Changes to a nanobody modelled against an AbiEi antitoxin

The target is a transcriptional regulator, the AbiEi antitoxin of a type IV toxin-antitoxin system: MTFLEFKNKMFDLACFNIYQVYAWQPDFDRNNLTRWAKKGYLIRLRQGYFAFSEYKSKPDYSFYFANRIYRPSYISLHTTLSFYGMIPEAVVQISSVTTLKTASFANDFGEYSYKNVKENLLFGYDLKPIADNCTIQFATPEKALLDLLYLYPFYDSEQELEELRLDEDYLHNDLNKDLLMDYCDKFQSKALDHRVKLLLKTYDL

The starting binder is a nanobody: QVQLQESGGGLVQAGGSLRLSCAASGSVSRFQMMGWYRQAPGKQREFVAISTFLGDRLAGSVKGRFTISRDNAKNTVYLQMNSLEPEDTAVYYCNVLHNMRGYWGQGTQVTVSA

In silico complex, binder last:
């Protein structure tokens, strides 16, 4: 099969794994994927996952791939905080939370980081639409903040929390404090409860 | 690599308007995030505006007065600043995220006199 025939079938998926190819073509020669990646037609996202190189020109698809290559997961942490303007600069890594083991991948779309949490903590994300009827799983600001405090236990002093430089206008005027506390209770973590109380004190909330 | 050049700053009286421009060496339609930050003398850099797939967000101190936008044909990001106040005096920086890398302009001075 030619690359053009493959692309005509698979292109709109944006990315795919080998099992999706076999579901369409059981006799598919998987060496084609390696050959086409070497030619620059495909980008390897991680072992067994590929994207069409044309998607480099579509900026939101790097976030879509974060959800697709390591499931279940959602984007959170510094990535979500940056995108809501809660921290002072853009981050260069797509940070996600997962129930799978902690892992990282690097590819031509960027660096992807996944932090493990227990299954009961896989909540507090929205389905955000991007182009072409695709959606991404993207944490709410409240959940991204809690995920950060939960997963980075050194945020346990006013000085450490001040060094996050959270945007005070956002915290006072846009953060949903009731939702933050409702989500915090679901972690059932005394250590997180302590860090959240300390955060509220640090930023006069 | 992306290079950014801010322009459009200057001296303006309170109540006036300025439009800052950030000319990019690449296509602005490919940016994952575009933003404006500012730093007043003796203060830390602070958030002003960002645009992402979540839409636009403005800092509370500039809501209703400032607007962020882009012109894909000119590869330029804009900050429209209306009803300027002396407290808006700062160096304004353009910031973008492209291919998951962050880039900053060198800044443009805005001075608002009483």
């Amino acid at each position: 099969m030619t690359f053009l025939e493959f692309k005509n079938k698979m292109f709109d998926l944006a990315c795919f794994n080998i099992y999706q190819v076999y579901a369409w073509q059981p006799d598919f020669d998987r060496n084609n994927l390696t050959r086409w990646a070497k030619k620059g037609y495909l980008i390897r996202l991680r072992q067994g996952y590929f994207a069409f190189s044309e998607y480099k020109s579509k900026p939101d698809y790097s976030f879509y791939f974060a959800n697709r290559i390591y499931r279940p997961s959602y984007i959170s942490l510094h990535t979500t905080l940056s995108f809501y303007g809660m921290i002072p600069e853009a981050v260069v890594q797509i940070s996600s939370v997962t129930t799978l083991k902690t892992a990282s991948f690097a590819n031509d779309f960027g660096e992807y980081s996944y932090k493990n949490v227990k299954e009961n903590l896989l909540f507090g994300y929205d389905l955000k639409p991007i182009a072409d009827n695709c959606t991404i799983q993207f944490a709410t600001p409240e959940k991204a903040l809690l995920d950060l405090l939960y997963l980075y236990p050194f945020y346990d002093s006013e000085q450490e929390l001040e060094e996050l430089r959270l945007d005070e206008d956002y915290l006072h005027n846009d953060l949903n404090k009731d939702l933050l506390m409702d989500y915090c209770d679901k972690f059932q973590s005394k250590a997180l409860d302590h860090r959240v109380k300390l955060l509220l004190k640090t930023y006069d909330l | 690599q992306v290079q950014l050049q801010e322009s459009g700053g200057g001296l303006v009286q309170a109540g006036g308007s300025l439009r800052l421009s950030c000319a990019a060496s690449g296509s602005v339609s490919r940016f994952q995030m575009m933003g404006w930050y500012r730093q007043a003398p003796g203060k830390q850099r602070e958030f002003v505006a960002i645009s992402t797939f979540l839409g636009d967000r403005l800092a509370g101190s500039v809501k209703g007065r400032f607007t962020i936008s882009r012109d894909n044909a000119k590869n330029t990001v804009y900050l429209q600043m209306n009803s300027l106040e002396p407290e808006d005096t700062a160096v304004y920086y353009c910031n973008v995220l492209h291919n998951m890398r962050g880039y900053w302009g060198q800044g443009t001075q805005v001075t608002v006199s009483a």

In the starting model, the binder's CDR2 lies against target F83, Y84 and F138, CDR1 reaches target S57, P59 and A90, and CDR3 meets target F63, V92 and I94. Numbering is sequential along each chain, not by an antibody scheme. All structures and binding effects here are computed predictions, and none is a laboratory measurement. Each mutant is made from the running best and compared with it, and changes always refer to binder residues.

1. The first mutant combines M33I in CDR1 with T52M in CDR2. Binder M33 rests on target A90, and binder T52 on target F83. The pair is predicted to be very harmful to binding, and the starting design stays. No reliable binding mode emerges, so neither change can be singled out.

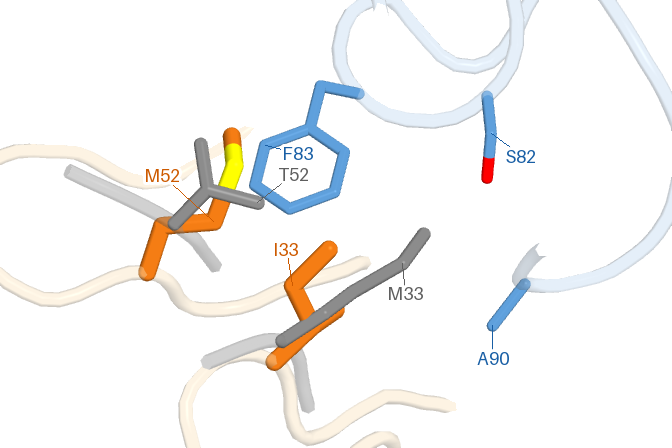
M33I and T52M, laid onto the earlier design's pose near target S82, F83 and A90, with old side chains gray, new ones orange and target residues blue. Each close-up shows one of several predicted models, with close polar atoms joined by dashes; only those that persist from model to model count as bonds in the text.

2. F31N and R101L alter CDR1 and CDR3 residues that only graze target P59 and V92, respectively. With both, the binder is predicted to bind far less tightly, and they are dropped. The model cannot place this mutant with confidence, which such faint original contacts do not explain.

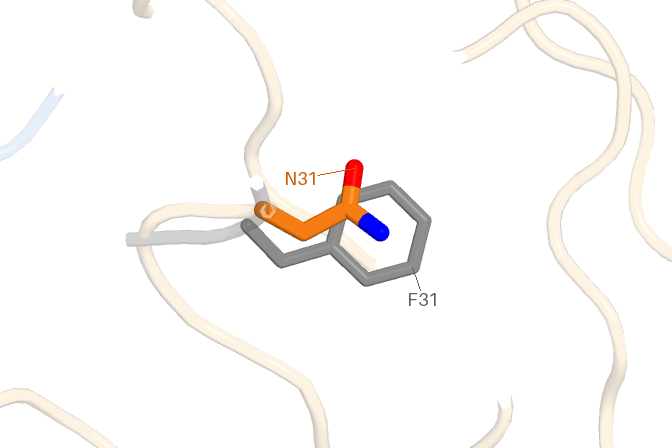
F31N, with no target residue close enough to be drawn.

3. R57K shortens a basic CDR2 side chain. The arginine lies against target Y84 and Y170, hydrogen bonds to the Y84 backbone and forms a salt bridge with target D174. In the presence of R57K, predicted binding is greatly enhanced, and this becomes the running best. Lysine keeps only the packing on Y84. Elsewhere, the binder's G60 backbone gains a hydrogen bond to target D167 and its L97 meets target V92, while contacts with target A90 and Q93 lapse. The slimmer side chain may let the binder settle more favorably.

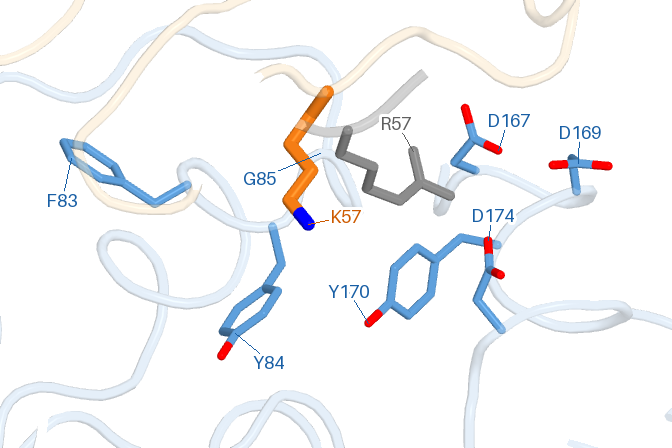
R57K beside target F83, Y84, G85, D167, D169, Y170 and D174.

4. M100L replaces a CDR3 methionine nestled among target F63, V92, I94 and G110. With M100L in place, the target is predicted to be engaged far worse than by the running best, so methionine stays. Leucine keeps I94 and G110 but trades F63 and V92 for target F109 and Y112. Both side chains are hydrophobic, so the difference is probably shape, with the flexible, unbranched methionine reaching where leucine cannot.

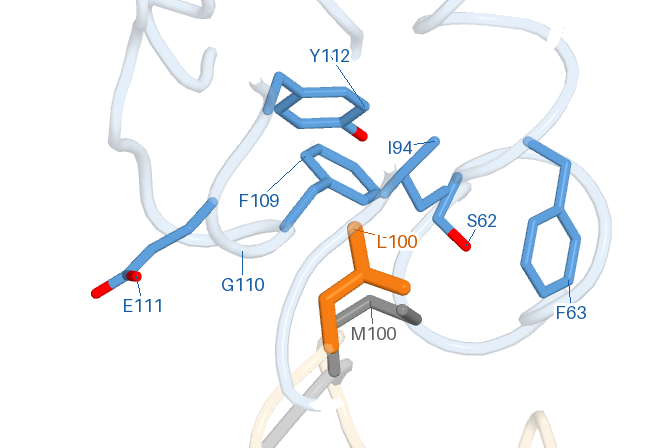
M100L among target S62, F63, I94, F109, G110, E111 and Y112.

5. M33R comes with L58E in CDR2. Binder M33 now only brushes target F83, and binder L58 has no lasting target contact. All told, this mutant is predicted to bind more strongly, and both changes are carried forward. The arginine lies on target A90 and hydrogen bonds to the target's V91 backbone, while the glutamate makes no consistent contact. That suggests arginine is responsible, but the pair does not prove it.

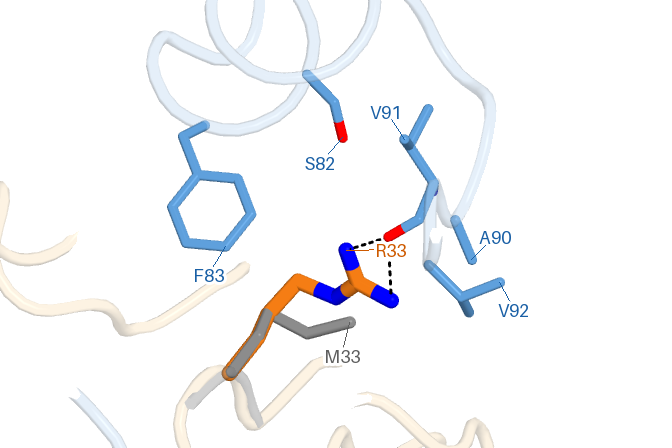
M33R near target S82, F83, A90, V91 and V92.

6. K57Y puts an aromatic ring in place of the CDR2 lysine that leans on target Y84. Carrying K57Y, the modelled complex appears far less stable than the running best, and lysine is retained. No dependable pose is found. Since lysine also outperforms arginine, this spot may disfavor bulky, flat groups.

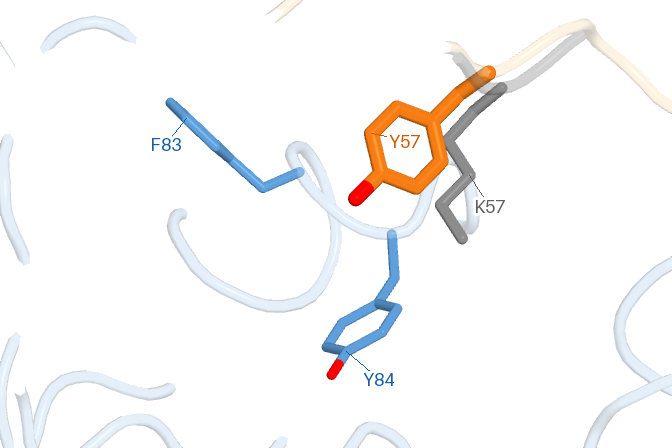
K57Y, laid onto the earlier design's pose beside target F83 and Y84.

7. N99L changes a CDR3 asparagine that only skims target K56, D108, F109 and G110. The change is predicted to benefit binding and joins the running best. Leucine packs against target K56, P59 and F109, and binder Q32 gains contact with target D60. The two rings and the lysine's carbon chain offer a nonpolar surface that probably suits leucine better than an amide.

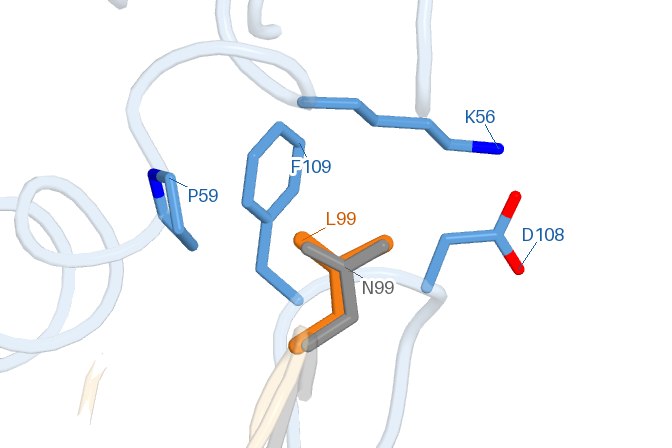
N99L next to target K56, P59, D108 and F109.

8. S29Q lengthens a CDR1 serine in marginal contact with target S57. With S29Q, the binder is predicted to bind about as tightly, and the running best stands. Glutamine finds no stable partner, suggesting that this side chain contributes little.

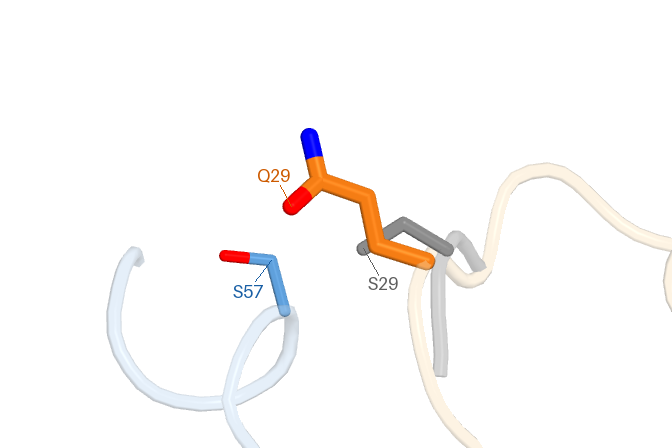
S29Q near target S57.

9. L99F enlarges the CDR3 leucine that sits on target K56, P59 and F109. In its presence, predicted binding is sharply diminished, so leucine remains. Phenylalanine touches the same residues, but binder Q32, H98 and M100 lose contact with target D60, P59 and S62, respectively, while binder V28 and S29 engage target S57. The ring seems to displace the surrounding loops.

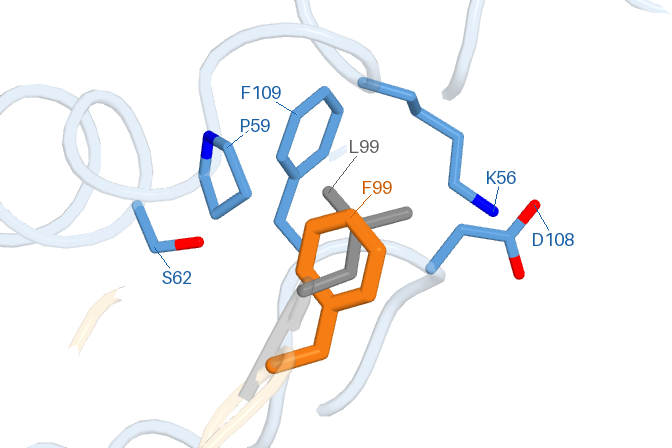
L99F with target K56, P59, S62, D108 and F109.

10. R30N in CDR1 is paired with H98Y in CDR3. Binder R30 is at the fringe of target P59 and D60, and binder H98 rests on P59. With both in place, the target is predicted to be engaged about as well as before, and neither is adopted. Asparagine stays peripheral, while tyrosine keeps the proline contact and hydrogen bonds to the target's K56 backbone. An added hydrogen bond need not bring a net gain, perhaps because it replaces bonds to water.

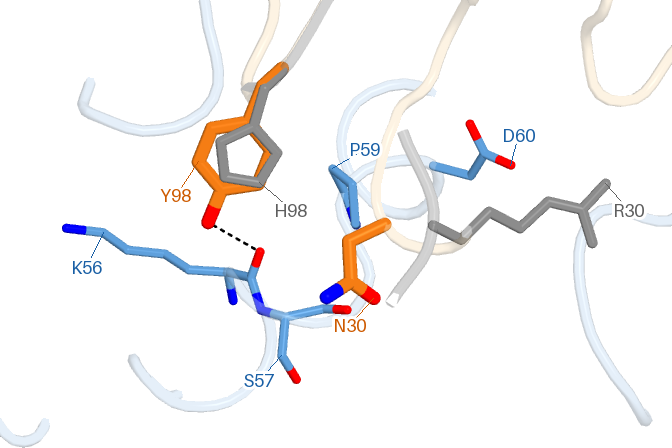
H98Y and R30N near target K56, S57, P59 and D60.

11. R30F and Q32V both lie in CDR1. Binder R30 is marginal, whereas binder Q32 contacts target P59 and D60 and hydrogen bonds to target S62 and the P59 backbone. Overall, the mutant is predicted to bind more weakly and is set aside. Both new residues pack on P59 and D60, and valine also reaches target F63, but its side chain cannot hydrogen bond. Losing glutamine's bonds is a plausible cause, though the changes are not tested separately.

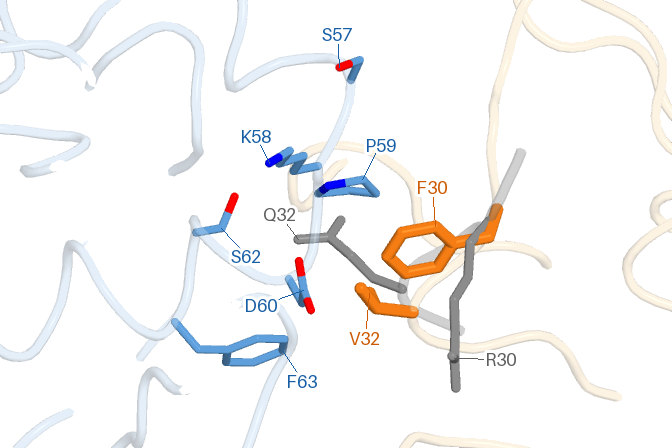
Q32V and R30F beside target S57, K58, P59, D60, S62 and F63.

12. R33H replaces the CDR1 arginine that covers target A90 and bonds to the target's V91 backbone. Carrying R33H, the modelled complex appears much less stable, so arginine is kept. Histidine holds no persistent target contact and is probably too short to span the gap. This supports a real role for arginine, although it says nothing about L58E.

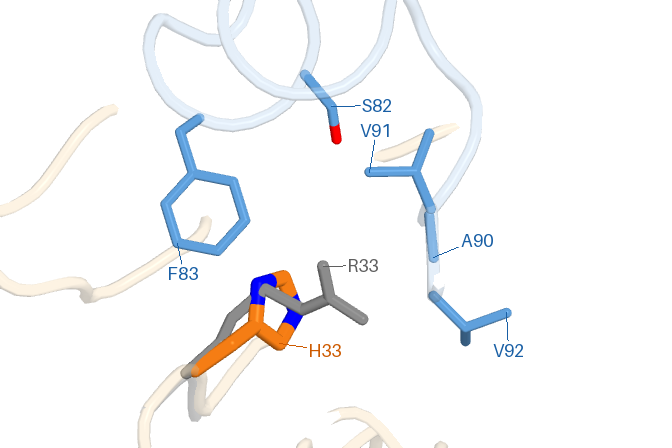
R33H facing target S82, F83, A90, V91 and V92.

13. T52Y enlarges the CDR2 threonine against target F83. The change is predicted to be strongly harmful to binding and is discarded. Tyrosine keeps that contact and adds a hydrogen bond to the F83 backbone, but binder F53 loses target F138 and binder L54 loses target Y84. The large ring probably pries its neighbors away.

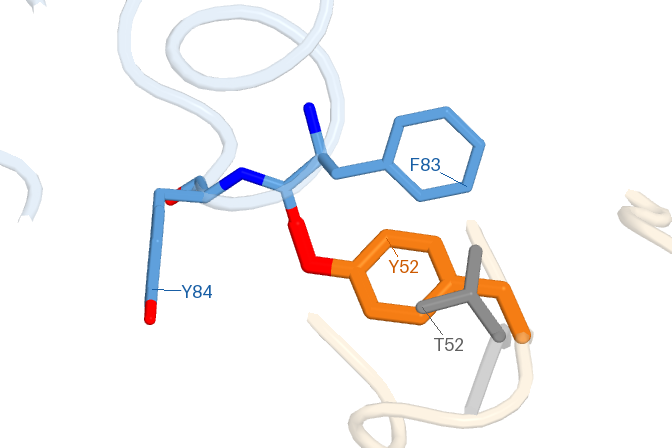
T52Y against target F83 and Y84.

14. T52N changes the same threonine on target F83 to a residue of similar size. With T52N, the binder is predicted to bind about as tightly, and threonine stays. Asparagine makes the same contacts as tyrosine, including the backbone hydrogen bond, without costing its neighbors theirs. Size seems to matter more here than that bond.

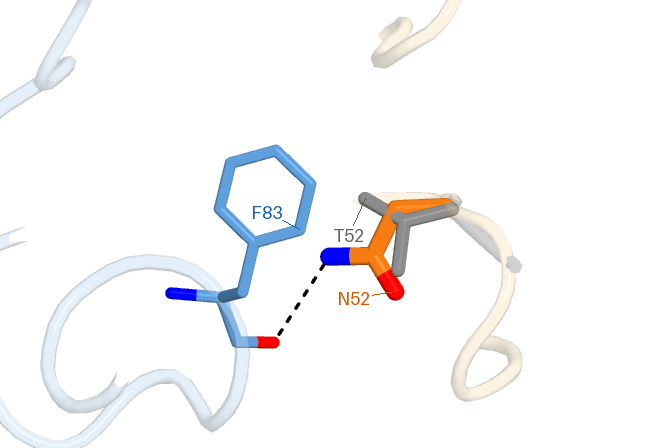
T52N against target F83.

15. I50V trims a CDR2 isoleucine that also contacts target F83. In the presence of I50V, predicted binding is diminished, and isoleucine is retained. Valine falls short of the ring, and binder Q44, F47 and K57 lose interactions with target R165, P88 and Y84, respectively. Despite new CDR1 contacts at target S57 and P59, removing a single carbon appears to loosen the fit.

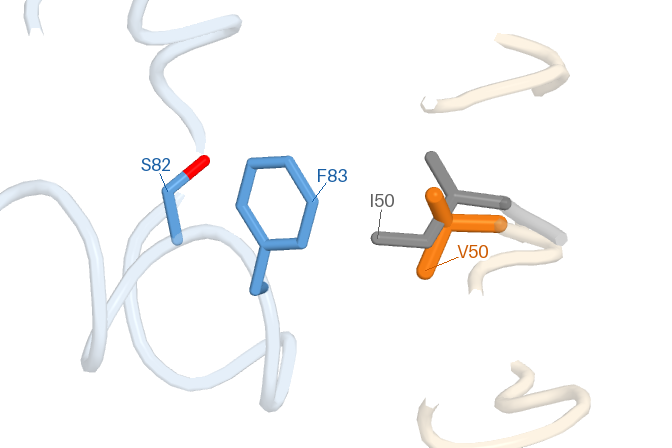
I50V near target S82 and F83.

16. T52S and L54Y both alter CDR2. Binder T52 touches target F83, and binder L54 fits among target F83, Y84, K128 and F138. With the pair in place, the target is predicted to be engaged much worse, and the running best is unchanged. Serine still touches F83, while tyrosine loses it and keeps leucine's other partners. Binder Q32 also loses its hydrogen bond to target S62. Tyrosine may fit poorly, but serine could share the blame.

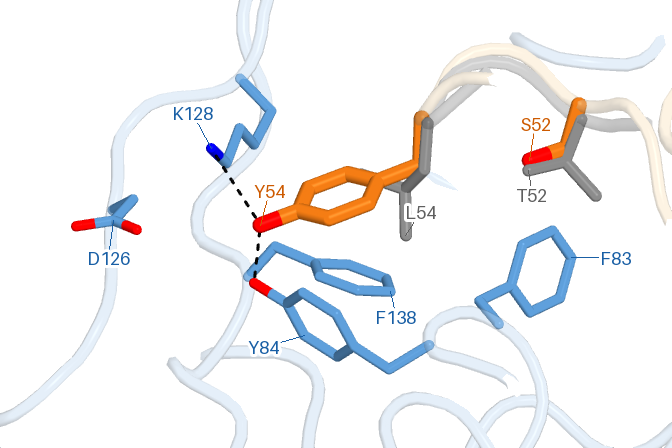
L54Y and T52S among target F83, Y84, D126, K128 and F138.

17. L99K introduces a charge where the CDR3 leucine meets target K56, P59 and F109. This mutant is predicted to bind far more weakly and is not kept. The packing disappears, and the new lysine lies close to target K56, which probably repels it. Binder K63 also loses its salt bridge with target D174.

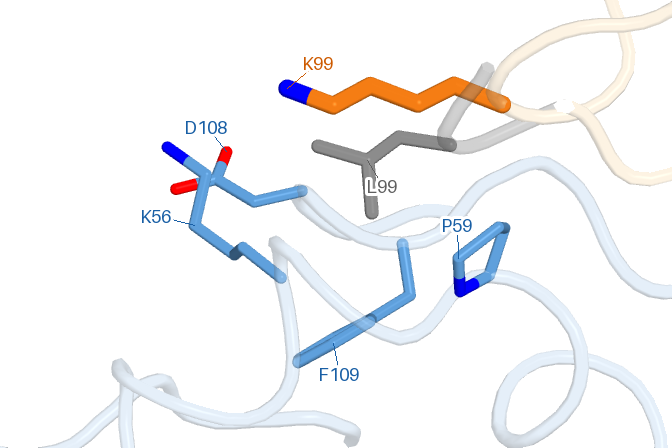
L99K near target K56, P59, D108 and F109.

18. R30L replaces the CDR1 arginine that brushes target P59 and D60. Carrying R30L, the modelled complex appears about as stable as the running best, which stands. Leucine gains contact with target S57, perhaps offset by binder Q32 losing D60 and binder H98 losing P59.

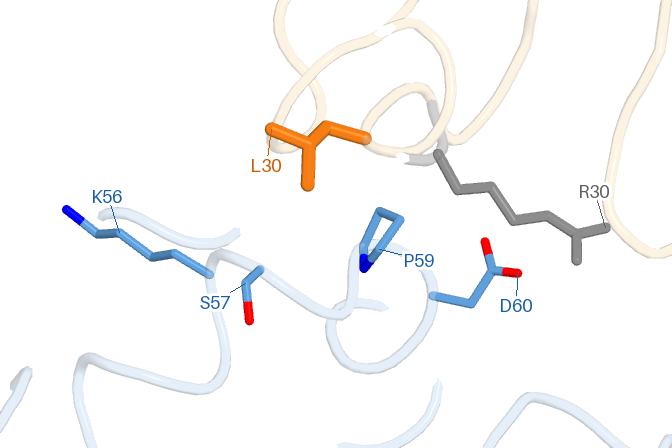
R30L beside target K56, S57, P59 and D60.

The best design overall carries M33R, K57R's reverse (R57K), L58E and N99L, and is predicted to bind far better than the start, with a confidently modelled interface: QVQLQESGGGLVQAGGSLRLSCAASGSVSRFQRMGWYRQAPGKQREFVAISTFLGDKEAGSVKGRFTISRDNAKNTVYLQMNSLEPEDTAVYYCNVLHLMRGYWGQGTQVTVSA

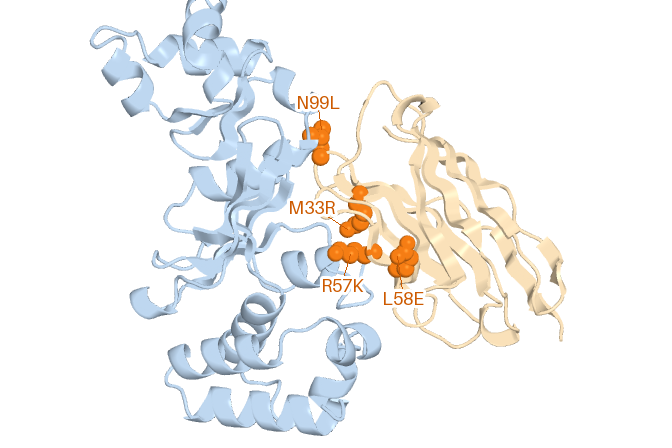
The final complex, with the target pale blue, the binder pale orange and side chains that differ from the start as orange spheres.

The predictions favor closely fitted hydrophobic packing around target F83. On the binder, that means isoleucine at 50, a compact threonine or asparagine at 52, and probably leucine at 54. Binder F53 spans target F63, F83, I130, I136 and F138, though it is never varied. In CDR3, the models favor flexible methionine at 100, between target F63, V92 and I94, and a medium aliphatic leucine at 99, against target K56, P59 and F109.

Around this packing, the favored binder residues are lysine at 57 beside target Y84, a long arginine at 33 that reaches the target's V91 backbone, and, less certainly, a hydrogen-bonding glutamine at 32. Binder framework residues add support, with F47 at target P88 and K63 paired with target D169 and D174. Binder positions 29 and 30 appear tolerant. The predictions argue against aromatic bulk at binder positions 52, 57 and 99, shorter side chains at 33 and 50, leucine's branching at 100, and a positive charge at 99 facing target K56.